The target is a cytoplasmic protein from Burkholderiales. The site considered here is a patch of strands and loops, addressed by an antibody Fv. Every structure and every statement about binding that follows comes from computational prediction rather than measurement.

Target sequence: MPKLNLIVHGSFLAALLALSGGAALAQDPTKVAPEIYKVTSDNQYARVLDIHLKPGAKSPMHSHPGYVAVALTPCKVRFSTPGGKSQEVEFKSGEASWRDSESHSVENLGTAECHVMNIEVKNATKEKKK

Starting design: VH: EVQLVQSGPELKKPGASVKVSCKASGYTFTSHSLNWVRQAPGQGLEWMGWIDTKLGQATYADDFKGRFVFSLDTSVSTAYLQISSLKAEDTAVYYCERWDDDSNWGQGTLVTVSS VL: DIQVTQSPSSLSASVGDRVTITCITSTDVHSKLNWYQQKPGKVPKLLISGARSLAPGVPSRFSGSGSGTDFTLTISSLQPEDVATYYCLQYFAVPITFGQGTKVEIK

This is the structural model for those sequences.
């Protein structure tokens, strides 16, 4: 996928912003689940997503670059990879953690809304954990 | 014990349809997606896609977008693969599969398409 | 789509030999790579998940290594029951893709 650098191309490719190049995201959460994942900031360094996942709800499979997740509420979730391997995780309110690039779906196993902010890092070059 | 039990072999003519079932037991059906894998005679494994058993949403590999449809009946913990407009090249064993720490495979369903 | 290339396509080795099979992906898969074993006439079986984690009940002579785009499955001492075709699979990006397989035989 070519870069969405539109310096010379103009308005035609406003839709191509969602098809950014480099380590392109295959299933952008803001496209596959716009009711759950909303952009609050997007610049050359980071994209910030405001996330509201209702009790018992599950996101479709989507992809992230490397990012920081900040739980604004306590959250009990099940992450599932492509093909179905799952992991149950609990986050405390205010807990921040780094997550490597991956594809997953997320199910809220709790009885309250899960509210999270993801800070996606552009130009992340960190090596994968062994 | 997790088990996936598939429907029996099918012999079909080109242009027909087939529906393969995969009945799951031994776990909460909606807790894991189910994968579909094809293996043509003498060939390797080919991931067709999966179905999210809670959302009912299917994801297909490019070669399987069209004539191949995944579906569910959660009341009987069963997933289905339907293939329409069968072609000779659809002759294969079709597996359903669930994985977590290990993987559990159905026994496979041979679909033979011949004139 | 991420291409997954295994080598060799087949090999023949003696009981007790060390066997290595490689899997190269067209892009970094962040260790989201599994190895499967399929014995003749049998259903596939997961050996290794996440590049290096041994699945339950898999003998310790099997191990996985590698990162990024280059991955290796090793059988430290080949046994007669290890005659099978071995597949790697990447699950980092959709669609999930298998390698072509490596047939292992006893000579």

Each chain is numbered sequentially, and residues given without a chain belong to the target. In the starting model, the binder gathered around Pro82 and Gly83 and formed salt bridges to Lys58, Lys85, Glu107 and Lys128. This design served as the current lead until a mutant surpassed it.

Binding was evaluated for asparagine in place of heavy-chain Gln57 with leucine in place of light-chain Phe92, which greatly hurt predicted binding. The former residue had only grazed Pro60, whereas the phenylalanine had packed against Ser101 and Glu102 and hydrogen-bonded through its backbone to Ser103. The smaller leucine may have covered this surface poorly, but no reliable pose emerged.

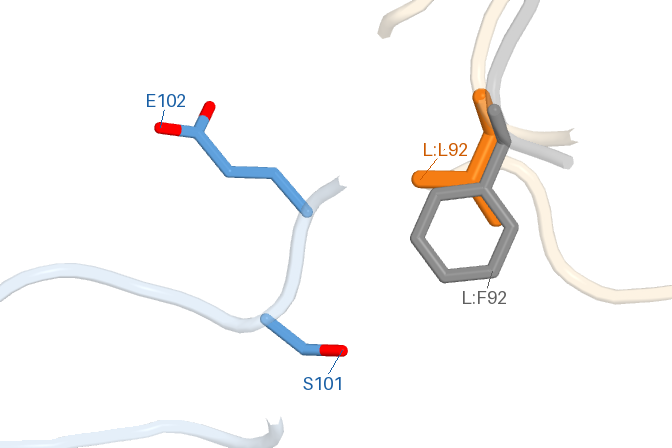
Leucine in place of light-chain Phe92 near Ser101 and Glu102, with the old side chain gray, the new one orange and the target's residues blue. Dashes in these pictures mark polar contacts in a single prediction; only those that persist from model to model count as bonds in the text.

Given leucine in place of heavy-chain His32, arginine in place of light-chain Lys32 and valine in place of light-chain Tyr91, the model expected much diminished binding. The histidine and lysine had been marginal contacts, while the tyrosine had rested on Thr81. Valine's short reach was a plausible cause, although the complex was too uncertain to confirm it.

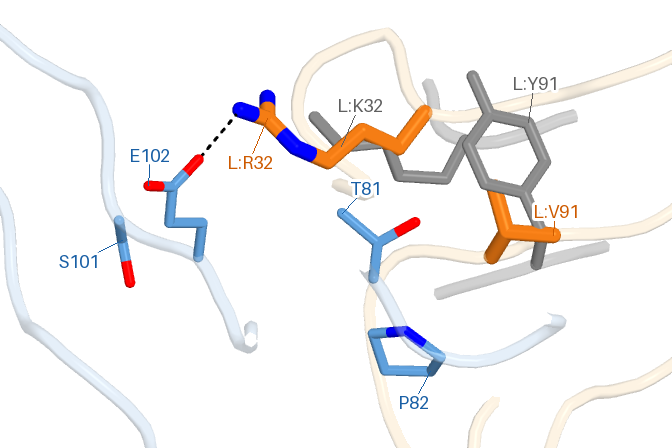
Arginine in place of light-chain Lys32 and valine in place of light-chain Tyr91, with Thr81, Pro82, Ser101 and Glu102.

Tyrosine in place of both heavy-chain Lys54 and light-chain Phe92 sharply reduced predicted affinity. The lysine had lain against Lys58 and formed a salt bridge with Glu107, which neutral tyrosine could not reproduce. The light-chain edit added only a hydroxyl, but without a dependable pose its share remained unknown.

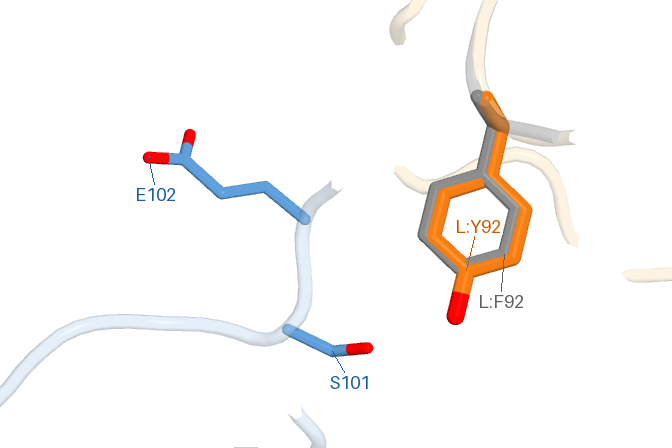
Tyrosine in place of light-chain Phe92, overlaid on the earlier pose near Ser101 and Glu102.

With serine in place of both heavy-chain Lys54 and light-chain His30, the binder's hold was predicted to loosen greatly. The model could not place this mutant with confidence. Serine probably lacked the length and charge to engage Glu107, and the bulk to replace the histidine against Ser101.

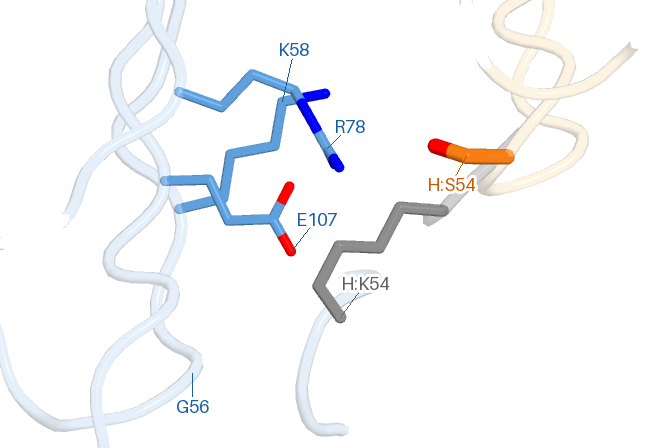
Serine in place of heavy-chain Lys54, with Gly56, Lys58, Arg78 and Glu107.

With glutamate in place of heavy-chain Ser33 and methionine in place of heavy-chain Trp99, the binder was expected to bind far more tightly. The serine had made no lasting contact, whereas glutamate reached Gly83 and Gly84. Methionine gave up tryptophan's hydrogen bond to the Gly83 backbone but still packed on Gly83 and Lys85. As the pose shifted, heavy-chain Trp50 met Gly83, heavy-chain Lys54 hydrogen-bonded to the Gly56 backbone, and light-chain Ser49 hydrogen-bonded to Lys85. A longer side chain and a more flexible one may together have fitted the glycines better. This mutant became the current lead.

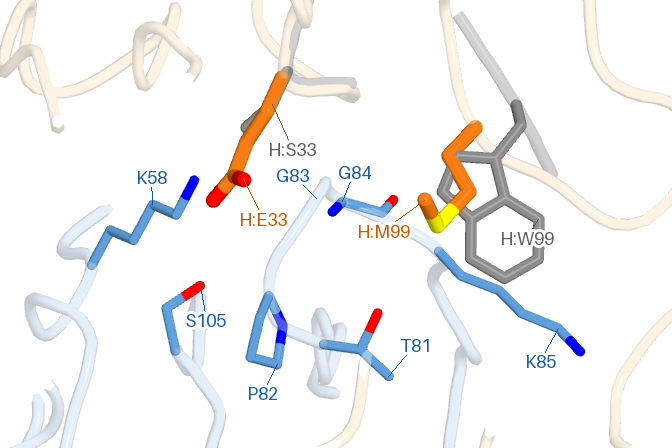
Glutamate in place of heavy-chain Ser33 and methionine in place of heavy-chain Trp99 near Gly83, Gly84 and Lys85, with the old binder overlaid on the new pose.

Tyrosine in place of heavy-chain Lys54, together with serine in place of light-chain Gly50, badly hurt predicted binding. No credible pose was found. Because the glycine had merely brushed Lys85, the likelier explanation was the loss of the lysine's bonds to Glu107 and Gly56.

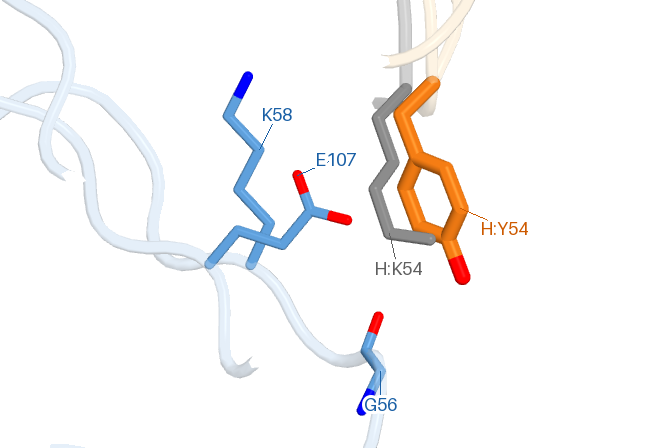
Tyrosine in place of heavy-chain Lys54, overlaid on the earlier pose near Gly56, Lys58 and Glu107.

Given glutamate in place of heavy-chain Leu55, methionine in place of heavy-chain Ala58 and threonine in place of light-chain Gly50, the model expected diminished binding. Leucine had packed on Lys58 and Pro60, but glutamate kept only Lys58, without forming a salt bridge. The methionine made no lasting contact, and the threonine scarcely reached Lys85. In the altered pose, light-chain Ser49 and light-chain Tyr91 lost their hydrogen bonds to Lys85. These losses, with reduced nonpolar cover of Pro60, may have accounted for the decline.

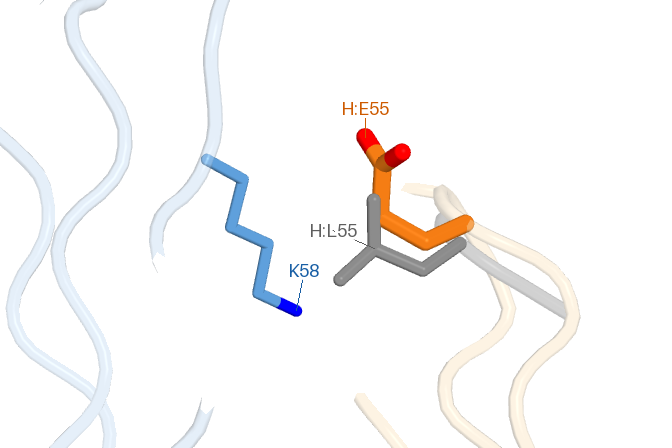
Glutamate in place of heavy-chain Leu55 beside Lys58, with the old binder overlaid on the new pose.

Tyrosine in place of heavy-chain Glu33, aspartate in place of heavy-chain Ser103 and lysine in place of light-chain His30 greatly enhanced predicted affinity. Where glutamate had touched Gly83 and Gly84, tyrosine packed on Met61 and Gly84 and hydrogen-bonded to Ser105. Its ring and hydroxyl seemed well matched to this partly nonpolar, partly polar surface. The aspartate made no stable contact and the lysine only skimmed Ser101, so tyrosine was the likeliest contributor, though it was not tested alone and the pose also moved. All three edits passed into the current lead.

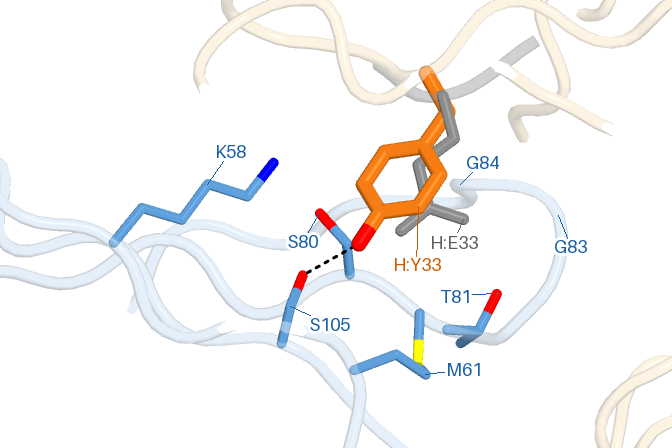
Tyrosine in place of heavy-chain Glu33, with Met61, Gly83, Gly84 and Ser105.

With arginine in place of heavy-chain Tyr33 and leucine in place of heavy-chain Asn35, the binder's grip was predicted to slacken markedly. The edits removed the ring lying on Met61 and the amide that hydrogen-bonded to the Gly83 backbone. Either loss could have mattered, and the resulting pose was unreliable.

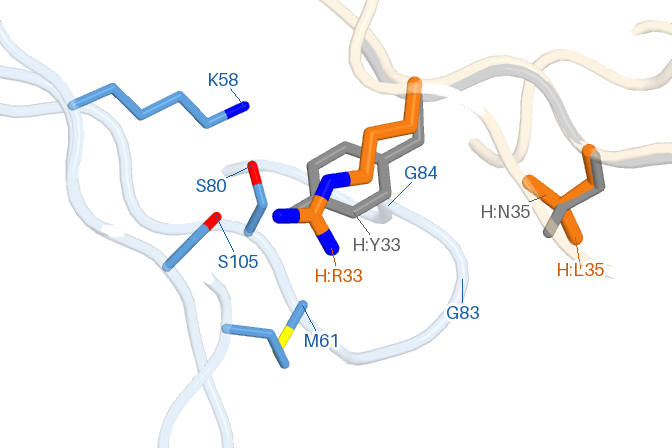
Arginine in place of heavy-chain Tyr33 and leucine in place of heavy-chain Asn35, overlaid on the earlier pose near Met61, Gly83 and Ser105.

With lysine in place of heavy-chain His32, serine in place of heavy-chain Asp101 and glycine in place of light-chain Phe92, the binder was expected to bind far less tightly. Lysine preserved the histidine's hydrogen bond to Ser86, and glycine thinned contacts that were already slight. Serine, however, gave up the salt bridge to Lys85, a loss that new packing on Gly83 and Asp100 apparently did not offset.

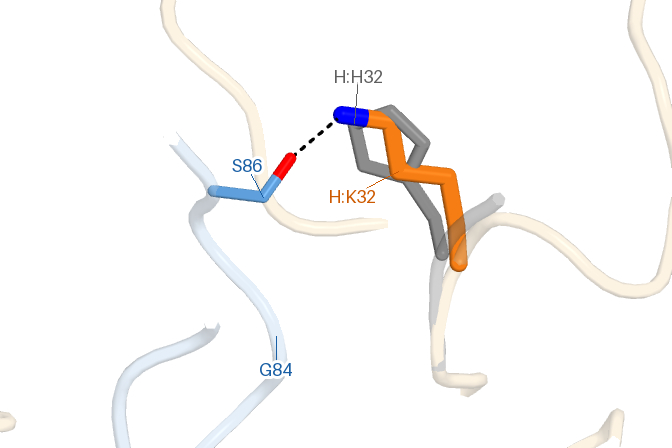
Lysine in place of heavy-chain His32, with Gly84 and Ser86.

Binding was evaluated for leucine in place of heavy-chain Trp50, asparagine in place of heavy-chain Lys54 and glutamine in place of light-chain Phe92, which together severely hurt predicted binding. Tryptophan had spanned Met61, Pro82 and Gly83, whereas leucine hardly reached Pro82. Asparagine retained none of the lysine's contacts, and the shifted pose lost hydrogen bonds to Gly83 and Ser86. Glutamine gained hydrogen bonds to the backbones of Ser101 and Ser103, but these seemed insufficient compensation.

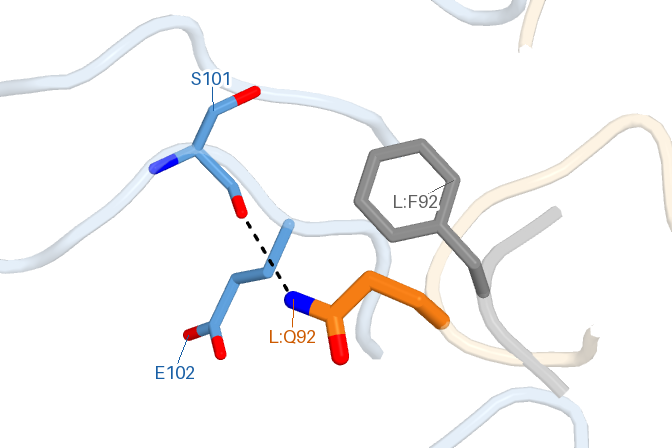
Glutamine in place of light-chain Phe92, with Ser101 and Glu102.

Given phenylalanine in place of heavy-chain Tyr33, glutamate in place of heavy-chain Asp52 and glycine in place of heavy-chain Asp101, the model expected greatly diminished binding. The edits deleted the hydroxyl bonded to Ser105, lengthened the acid paired with Lys58 and removed the acid paired with Lys85. With no trustworthy pose, their effects could not be separated.

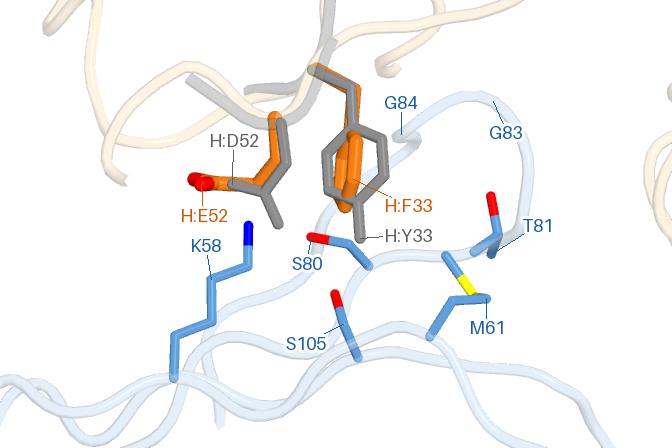
Phenylalanine in place of heavy-chain Tyr33 and glutamate in place of heavy-chain Asp52, overlaid on the earlier pose near Lys58, Met61 and Ser105.

Tyrosine in place of light-chain Phe92 and phenylalanine in place of light-chain Ile96 strongly reduced predicted affinity. The tyrosine made no steady contact, while the new phenylalanine packed on Pro82 and Gly83 as isoleucine had. Its larger ring may have displaced the binder, since heavy-chain Asn35 and heavy-chain Trp50 lost their hydrogen bond and packing, respectively, with Gly83.

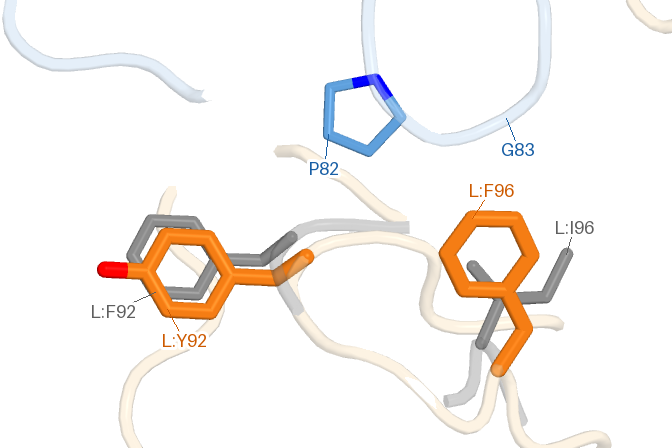
Tyrosine in place of light-chain Phe92 and phenylalanine in place of light-chain Ile96, with Pro82 and Gly83 and the old binder overlaid on the new pose.

With glutamate in place of heavy-chain Met99 and phenylalanine in place of light-chain Tyr91, the binder's hold was predicted to weaken greatly. Methionine had packed on Gly83 and Lys85, and tyrosine had hydrogen-bonded to Lys85. Burying a charge and removing that hydroxyl could both have been costly, but the pose was too doubtful to tell.

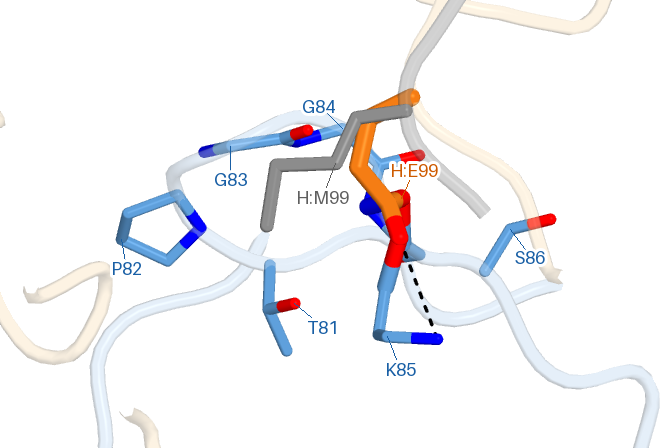
Glutamate in place of heavy-chain Met99, with Pro82, Gly83, Gly84 and Lys85.

The best design overall carried heavy-chain Tyr33, heavy-chain Met99, heavy-chain Asp103 and light-chain Lys30. Its interface was modelled with confidence, and its predicted binding far exceeded that of the starting design.

Final design: VH: EVQLVQSGPELKKPGASVKVSCKASGYTFTSHYLNWVRQAPGQGLEWMGWIDTKLGQATYADDFKGRFVFSLDTSVSTAYLQISSLKAEDTAVYYCERMDDDDNWGQGTLVTVSS VL: DIQVTQSPSSLSASVGDRVTITCITSTDVKSKLNWYQQKPGKVPKLLISGARSLAPGVPSRFSGSGSGTDFTLTISSLQPEDVATYYCLQYFAVPITFGQGTKVEIK

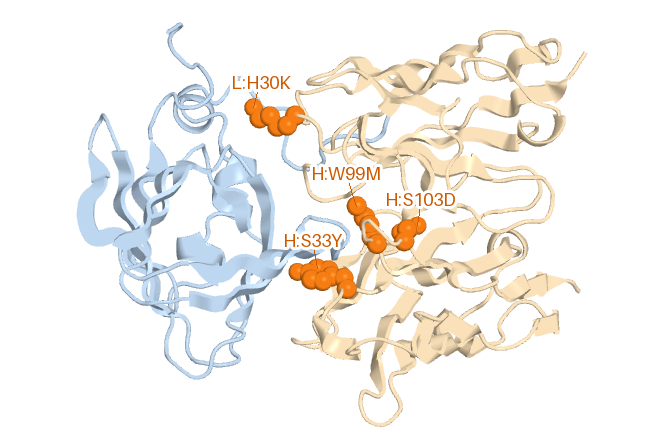
The final complex, with the target pale blue, the binder pale orange and the side chains that differ from the start as orange spheres.

Taken together, the predictions favored a close fit around Pro82, Gly83 and Gly84. On the heavy-chain side, this meant a broad aromatic at position 50, a flexible nonpolar residue at 99, an amide at 35 for the Gly83 backbone, and tyrosine at 33 to reach both Met61 and Ser105. Light-chain Ile96 completed the packing. Around this centre, the favored design paired heavy-chain Asp52 with Lys58, heavy-chain Lys54 with Glu107 and heavy-chain Asp101 with Lys85, which also received hydrogen bonds from light-chain Ser49 and light-chain Tyr91. Heavy-chain Leu55 covered Pro60.

The predictions disfavored mutants that removed these charges or hydroxyls, shrank heavy-chain Trp50, enlarged light-chain Ile96, replaced light-chain Phe92, or put an acid at heavy-chain position 55 or 99. Because every mutant combined several edits, each of these preferences remained an inference.